# Mutating a minibinder against Rhamnan synthesis protein F

The target was Rhamnan synthesis protein F from Hyphomicrobiales.

Target sequence: MSSAKRFGVFSTTFARHVAKKLATLTIGGVFVSDGAQRLRRKLAREAAAVKGVGPIAIVAHAYYPELLTEILKQRALLSGAVPLHVTVPHDKREQAEAIVAGSDHVHLHSVPNRGRDVAPFLSLLNAGELDRYDIVLKVHTKRSPHLLDGNIRRKLLFALLFGESNANRRVMNLFADPTVGVVGWGGCYHKNPAYWTDNKARALDLADRMGAGDVARLGFFEGTMFWVRPAALEPLRRLGLAVEDFEAEQGQTDGTLHHALERCFTIAAWSAGYDVLDLGGRVLDAGRPGGPASSGAIRSQPARSAGAVGQPR

Starting binder: SVKDELHAQLTEAVNKSDVKMIDDVAEKARDEIERLYDEGNLLGVFDMMTMISNFLADVLKAHAEQ

This is the structural model for those sequences.
Amino acid sequence: MSSAKRFGVFSTTFARHVAKKLATLTIGGVFVSDGAQRLRRKLAREAAAVKGVGPIAIVAHAYYPELLTEILKQRALLSGAVPLHVTVPHDKREQAEAIVAGSDHVHLHSVPNRGRDVAPFLSLLNAGELDRYDIVLKVHTKRSPHLLDGNIRRKLLFALLFGESNANRRVMNLFADPTVGVVGWGGCYHKNPAYWTDNKARALDLADRMGAGDVARLGFFEGTMFWVRPAALEPLRRLGLAVEDFEAEQGQTDGTLHHALERCFTIAAWSAGYDVLDLGGRVLDAGRPGGPASSGAIRSQPARSAGAVGQPR
Amino acid sequence: SVKDELHAQLTEAVNKSDVKMIDDVAEKARDEIERLYDEGNLLGVFDMMTMISNFLADVLKAHAEQ
Repeated sequence: MSSAKRFGVFSTTFARHVAKKLATLTIGGVFVSDGAQRLRRKLAREAAAVKGVGPIAIVAHAYYPELLTEILKQRALLSGAVPLHVTVPHDKREQAEAIVAGSDHVHLHSVPNRGRDVAPFLSLLNAGELDRYDIVLKVHTKRSPHLLDGNIRRKLLFALLFGESNANRRVMNLFADPTVGVVGWGGCYHKNPAYWTDNKARALDLADRMGAGDVARLGFFEGTMFWVRPAALEPLRRLGLAVEDFEAEQGQTDGTLHHALERCFTIAAWSAGYDVLDLGGRVLDAGRPGGPASSGAIRSQPARSAGAVGQPR
Repeated sequence: SVKDELHAQLTEAVNKSDVKMIDDVAEKARDEIERLYDEGNLLGVFDMMTMISNFLADVLKAHAEQ
């Protein structure tokens, strides 16, 4: 889609008009309006009992610590008692400390500025910091500075993943099925081979090193924000990656270790026998046959998803 | 679907630089979001808002590139 013209030529005045009219229909506009308050109240009334899900946590990489206030606000929709693990570059630790100082259940981890959000998450996973949680929500504060909709996309992903109180309970009910390993927004899930970009060879090498070569294929959530069982990521632990294995930060847009690993979270889950679902409960990709250890849970959305298998590597 | 129809109408409106058509389709999109909300279809609401966010981003990117 690179240089192909999507639209004819139009003026700055017209572009501003489009932005003015459409901005109120985005997730951010709705959540600050009376409509958003009505939606929040409606979702709260539809809450269902949560079963079969143990302890949860949020893991957030705070490249932009000022955005932690938004994460704290979203955590309150789940519960202010939910542990929040914040990873932050060393040079931004003091800013992050100031922002979270009045908040309970926050665990701040200072890390080198390498590997974007991926390397800090793996450091917590490898250190066993996530072992006590049944599922974690992986999010970050970095936005793409070359995309005009970076704030809108982040706000939408936060709204979808954290949800109003009812939406997060729907996610918890999906995880009551023990075969569910990853739940993310299907709108950012990519299976088309063009989305390997420059990362195919490196991602497949990583998959082989995880023991996942027989299930390795493309299917990932762009931006690496999703709910996940730490148990589903055991194959990633086998890589033994340290932060020092990642390239020095130089503004890279593709082709680094963290770009390849972005494609490997789902491969790890498939290898460990876990399914990958969208937020509506549709199976986006199924795990290795035989599944993980069973707990007997029933899936919340029984309809089969087209295209769950069969994409070439 | 209604979302796909509105996306096509937004695309046409931008290709014609038609201010009134943008206004009309934006009101239809608002009505659809409210209808989905009243039905309790939260994921439908977010799907509509996602389409609008992505469309706006596409318009602004295309403008910056011309």

All structures and effects described here were computed, and none was confirmed by experiment.

## Around the target's Arg6 and Phe7

Round 1 put alanine in place of the binder's Phe55, which lay against target Phe7 and Leu22, and isoleucine in place of Asp58, which touched Phe7 and formed a salt bridge with target Arg6. Predicted binding was reduced, so the starting design remained the reference. Ala55 made no lasting contact and Ile58 kept only Phe7. Losing the ring, the charge pair or both probably mattered.

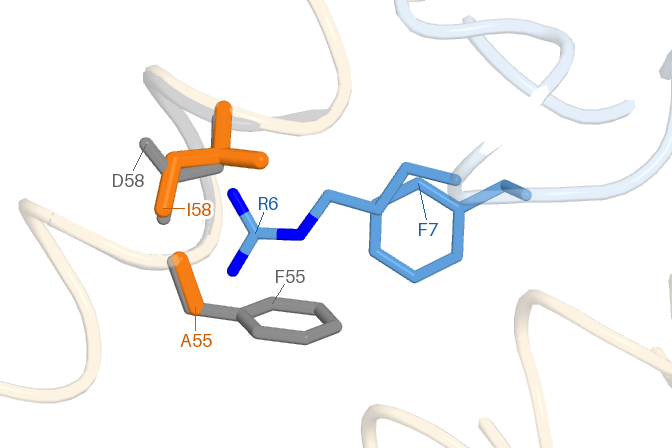
Alanine at 55 and isoleucine at 58 near Arg6 and Phe7, with old side chains gray, new ones orange and target residues blue. These views use one predicted model apiece and draw its polar contacts as dashes; the text goes by what most predictions agree on, which may be fewer bonds.

Round 2 tried leucine in place of His7, hydrogen-bonded to target Arg6, and aspartate in place of Leu43, which touched target Leu279. The pair was expected to enhance affinity and became the reference. Leu7 only grazed Arg6 and Asp43 had no steady partner, so their contacts don't explain the gain. The binder's Phe46, however, now reached target Arg40.

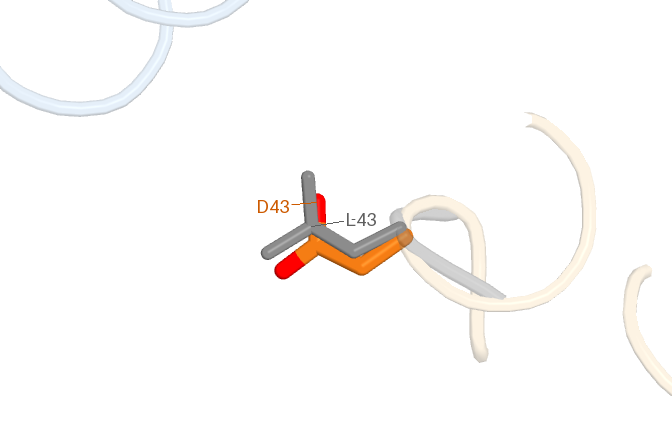
Aspartate in place of Leu43, with no target residue near enough to draw.

## Along the target helix from Phe14 to Leu25

In round 3, methionine went in place of Ile22, which met target Phe14, His17, Val18 and Lys21, and tyrosine in place of Ala26, which brushed target Lys21, Leu22 and Leu25. Predicted binding was sharply reduced. Tyr26 rested on Lys21, while Met22 lost His17 and Val18, suggesting that branched isoleucine fitted this surface better.

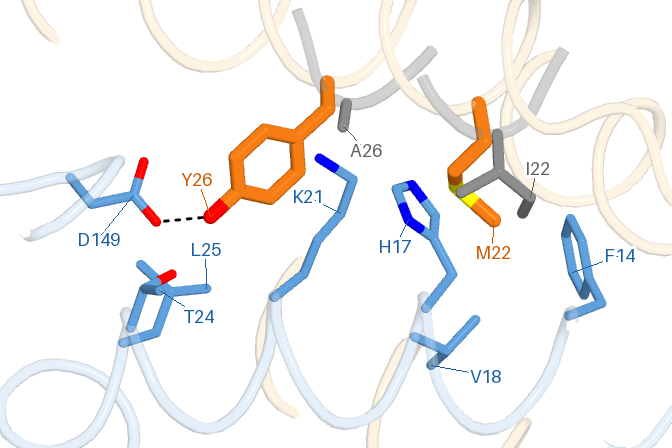
Methionine at 22 and tyrosine at 26 beside target Phe14, His17, Val18, Lys21 and Leu25.

Round 4 combined tyrosine in place of Ala26, aspartate in place of Glu39, which had no steady contact, and isoleucine in place of Leu56, which touched target Val18, Ala19 and Ala23. Predicted binding was essentially unchanged, and the reference stood. Tyr26 covered target Lys21, Leu22 and Leu25 and hydrogen-bonded to Thr24. Ile56 traded Val18 for Leu22, and Asp39 grazed target Lys73. The binder's Ile22 lost Lys21, so gains and losses may have cancelled.

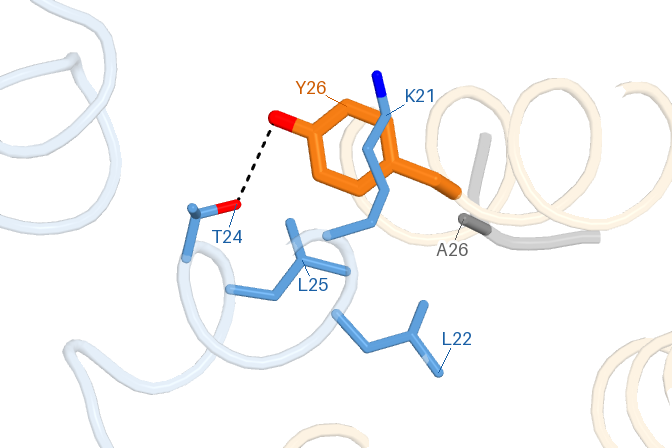
Tyrosine in place of Ala26, with target Lys21, Leu22, Thr24 and Leu25.

## Across both ends of the interface

Round 5 placed leucine at Ala13, histidine at Asn15 and methionine at Phe46. On the target, Ala13 had skimmed Phe14, Asn15 had touched Phe7 and hydrogen-bonded to the Gly8 backbone, and Phe46 had met Phe31, Arg40 and Leu156. The set was expected to reduce affinity greatly. The binder could not be placed with confidence, leaving the cause open.

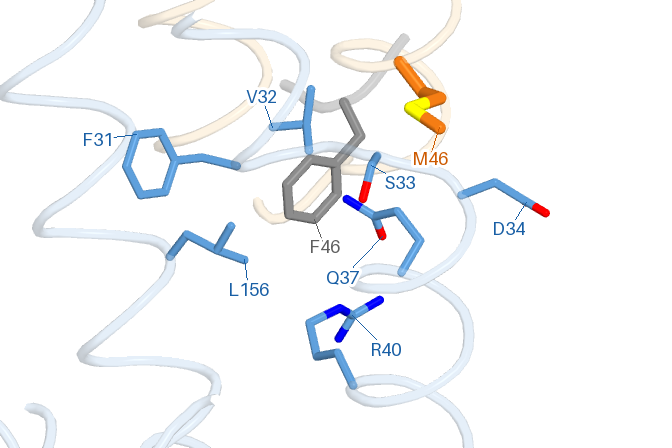
Methionine in place of Phe46 near target Phe31, Arg40 and Leu156.

Round 6 introduced tryptophan in place of Asp18, isoleucine in place of Arg30 and glutamine in place of Lys61. Asp18 and Lys61 had just brushed target Phe14 and Ser2, respectively, while Arg30 lay on target Leu25 and Leu148 and bonded to the latter's backbone. Predicted binding fell steeply, with no reliable pose. Isoleucine cannot make that side-chain hydrogen bond, one possible cause.

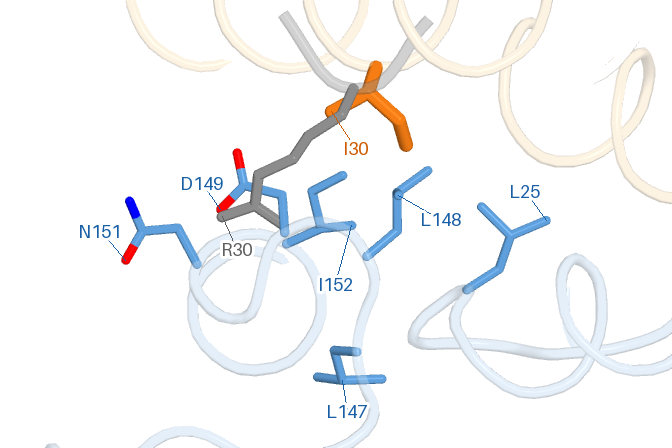
Isoleucine in place of Arg30 near target Leu25, Leu148 and Ile152.

Round 7 paired tyrosine in place of Ala26 with threonine in place of Phe46, the ring against target Phe31, Arg40 and Leu156. This was expected to reduce affinity. Tyr26 engaged target Lys21 and Leu148, but Thr46 merely grazed target Val32. Threonine was probably too small to replace the ring.

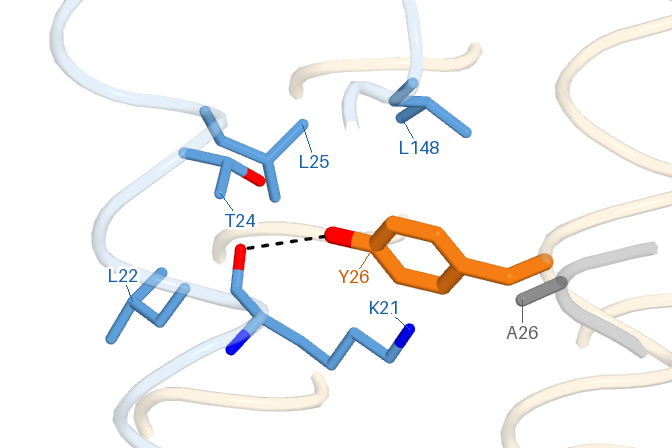
Tyrosine in place of Ala26, with target Lys21, Leu25 and Leu148.

Round 8 used asparagine in place of Leu10, which touched target Leu22, and serine in place of Gln66, which lay on target Val9 and hydrogen-bonded to the Phe10 backbone. Predicted binding dropped heavily and the pose was uncertain. A polar group among the binder's hydrophobic residues, or serine's shorter reach, could have been responsible.

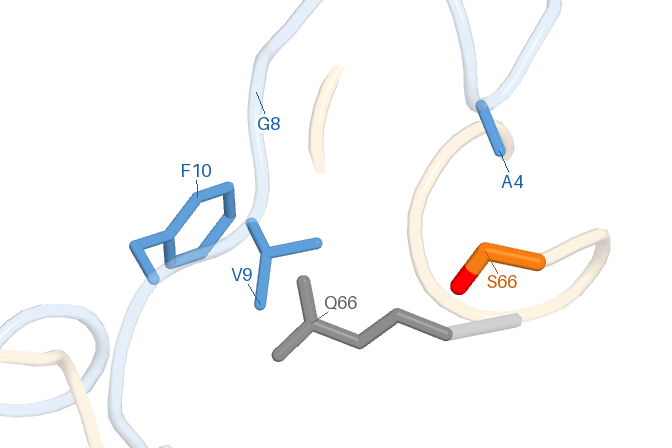
Serine in place of Gln66 near target Val9 and Phe10, overlaid on the reference pose.

Round 9 brought tyrosine in place of Val14, glutamine in place of Phe46 and leucine in place of Ala62. Val14 had nestled among target Phe7, Phe10 and Phe14, Phe46 had met target Phe31, Arg40 and Leu156, and Ala62 had touched Phe7. A large reduction in affinity was expected, and no dependable pose emerged. The bigger side chains may have crowded the target's rings, though Phe46 was lost too.

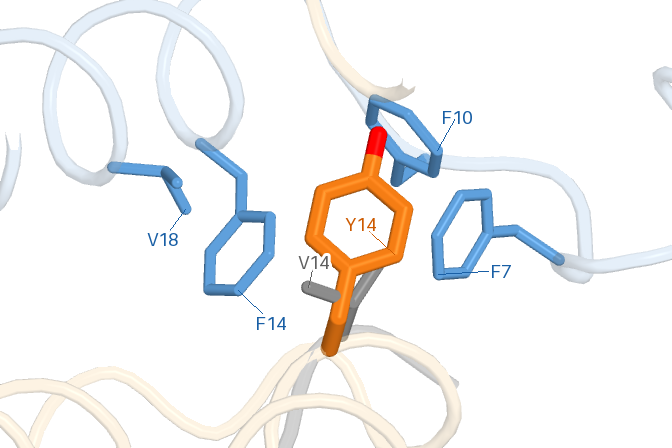
Tyrosine in place of Val14 among target Phe7, Phe10 and Phe14, overlaid on the reference pose.

## The surfaces around target Phe14 and Leu22

For round 10, phenylalanine went in place of Asp18, at the edge of target Phe14, and tyrosine in place of Ile52, which sat on target Leu22, Leu25 and Thr26. Predicted binding was greatly reduced, without a trustworthy pose. Tyrosine may have overfilled its site, or Asp18 may have helped cap the binder's second helix.

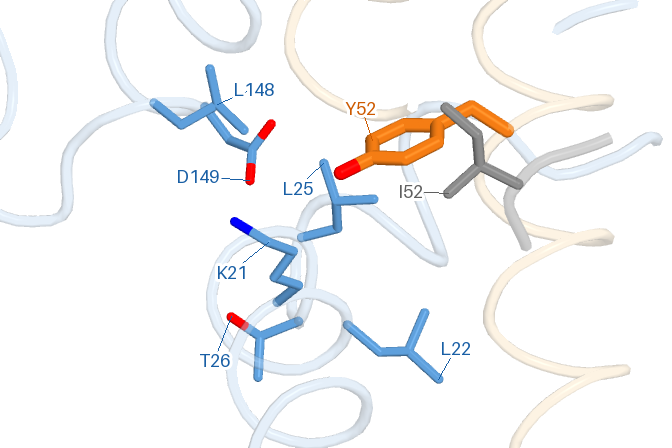
Tyrosine in place of Ile52 near target Leu22, Leu25 and Thr26.

Round 11 tested alanine in place of Leu10, which touched target Leu22, and valine in place of Ile33, which skimmed target Leu25. Predicted binding held about level, and the reference stayed. Neither smaller residue kept a steady contact, so the originals probably contributed little directly.

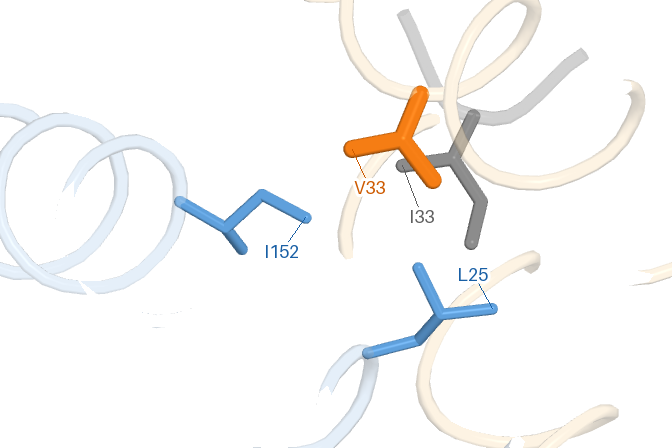
Valine in place of Ile33, with target Leu25 and Ile152.

Round 12 put leucine in place of Ile33, beside target Leu25, and phenylalanine in place of Leu56, on target Val18, Ala19 and Ala23. The mutations were expected to reduce affinity. Leu33 settled against Leu25, but Phe56 retained only Ala19, perhaps because a rigid ring suited this shallow patch poorly.

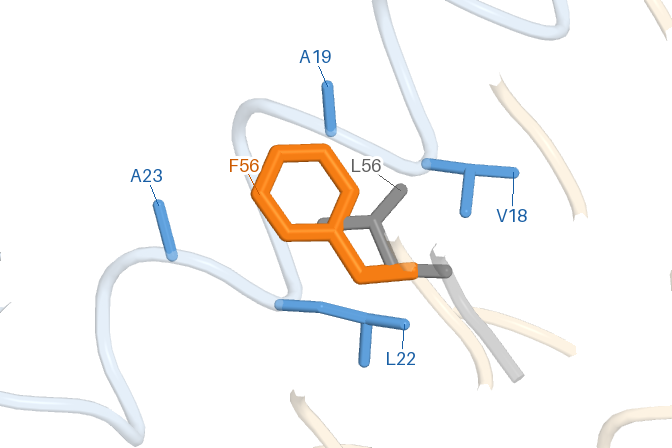
Phenylalanine in place of Leu56, with target Val18, Ala19, Leu22 and Ala23.

Round 13 set threonine in place of Ser17, which touched target Phe14, and glycine in place of Asp18, which only brushed it. Predicted binding was far weaker, and the binder's placement was doubtful. Every replacement of Asp18 had accompanied a steep fall, hinting at a structural role, although none was tested alone.

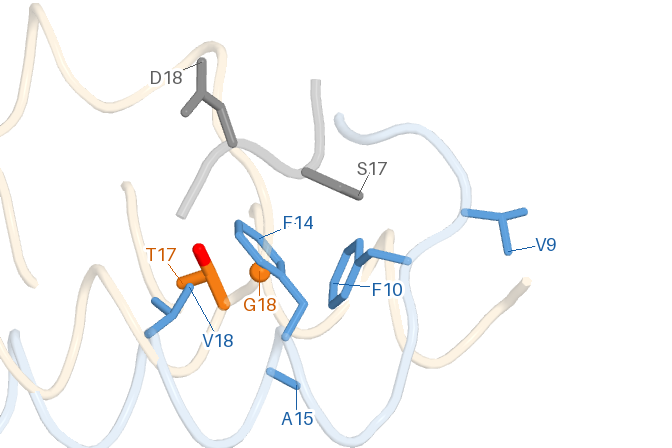
Threonine at 17 and glycine at 18 near target Phe14, overlaid on the reference pose.

## From target Leu25 toward Ile152 and Lys155

Round 14 had tryptophan in place of Arg30, which contacted target Leu25 and Leu148, and valine in place of Ile33, beside Leu25. Predicted binding was reduced. Trp30 spread over target Thr24, Leu25, Asp149 and Ile152, and Val33 reached Ile152. The wider contact apparently did not make up for removing arginine's charge and its hydrogen bond to the Leu148 backbone.

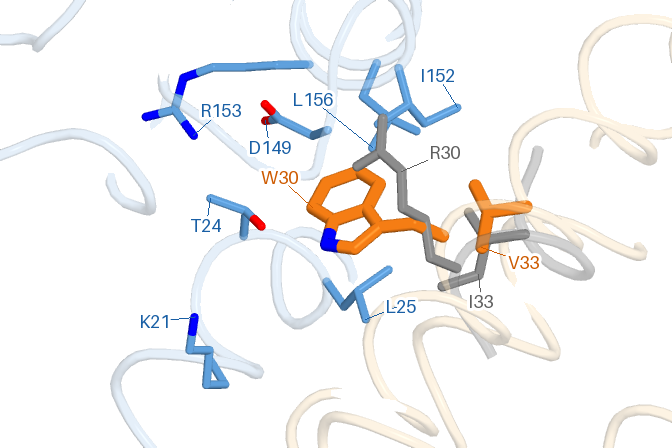
Tryptophan at 30 and valine at 33, with target Thr24, Leu25, Asp149 and Ile152.

Round 15 joined tyrosine in place of Ala26 with leucine in place of Tyr37 and phenylalanine in place of Met49. On the target, Tyr37 had hydrogen-bonded to Gln74 and the Lys155 backbone, and Met49 had touched Thr26, Phe31, Val32 and Leu156. Predicted binding improved, and all three entered the reference. Tyr26 lay on target Lys21 and Leu25, Leu37 on Ile152, Lys155 and Leu156, and Phe49 on Thr26 and Phe31. Better hydrophobic fit is a plausible reason, but no single mutation can be credited.

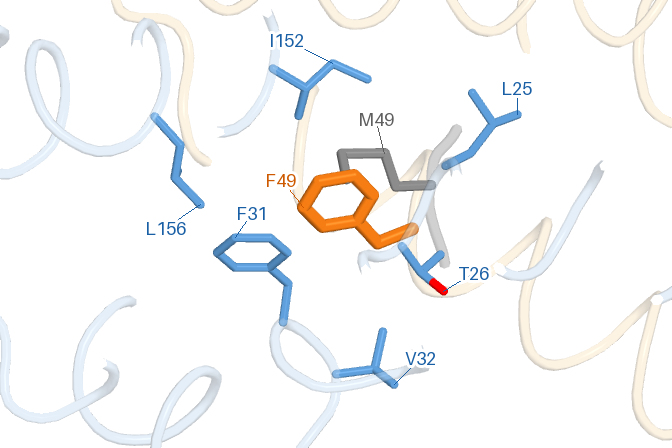
Phenylalanine in place of Met49, with target Thr26, Phe31, Val32 and Leu156.

## Beside target His17 and Ala19

Round 16 tried proline in place of Val19, which touched target Phe14 and His17, and isoleucine in place of Leu56, which met target Val18, Ala19, Leu22 and Ala23. The pair was expected to enhance affinity and was kept. Pro19 preserved both contacts and may have steadied the start of the binder's second helix. Ile56 gave up Val18, while the binder's Val59 picked it up and Leu60 reached Ala19.

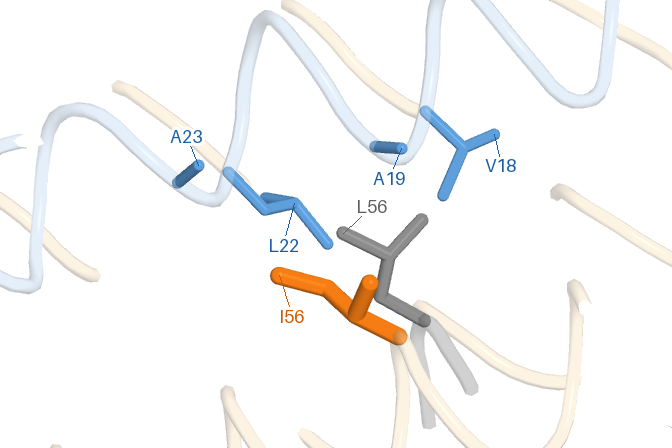
Isoleucine in place of Leu56, with target Val18, Ala19, Leu22 and Ala23.

## What this target wants from a binder

The best design carried the mutations of rounds 2, 15 and 16. It had a confidently modelled interface and much better predicted binding than the start.

Final binder: SVKDELLAQLTEAVNKSDPKMIDDVYEKARDEIERLLDEGNLDGVFDMFTMISNFIADVLKAHAEQ

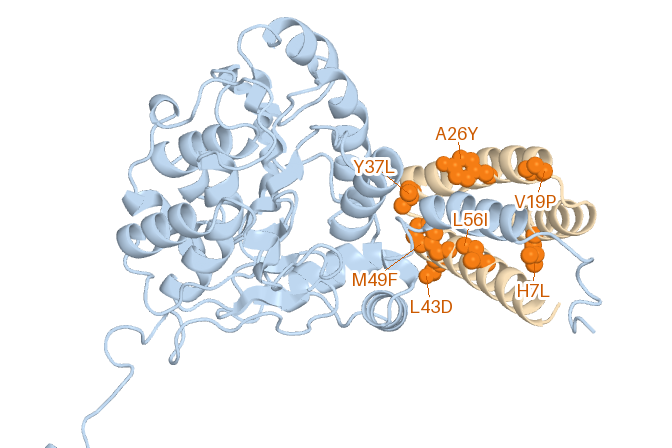
The final complex, with the target pale blue, the binder pale orange and mutated side chains as orange spheres.

The predictions favored a long hydrophobic face. The binder's Val14, Ile22, Phe55 and Val59 covered the region around target Phe7, Phe10, Phe14 and Val18. Aliphatic Ile52 and Ile56 suited the surface around target Leu22, aromatic Phe46 and Phe49 met target Phe31, and Leu37 fitted against target Ile152 and Leu156.

Polar binder residues lined this face. Asp23, Asp38, Asp47 and Asp58 paired with target Lys21, Lys155, Arg40 and Arg6, respectively, while Asn15, His63 and Gln66 hydrogen-bonded to the target's N-terminal backbone.

Because mutations always came in groups, the warnings are tentative. The predictions favored keeping the binder's Asp18, Arg30 and Phe46, and avoiding aromatic rings at 14, 52 and 56.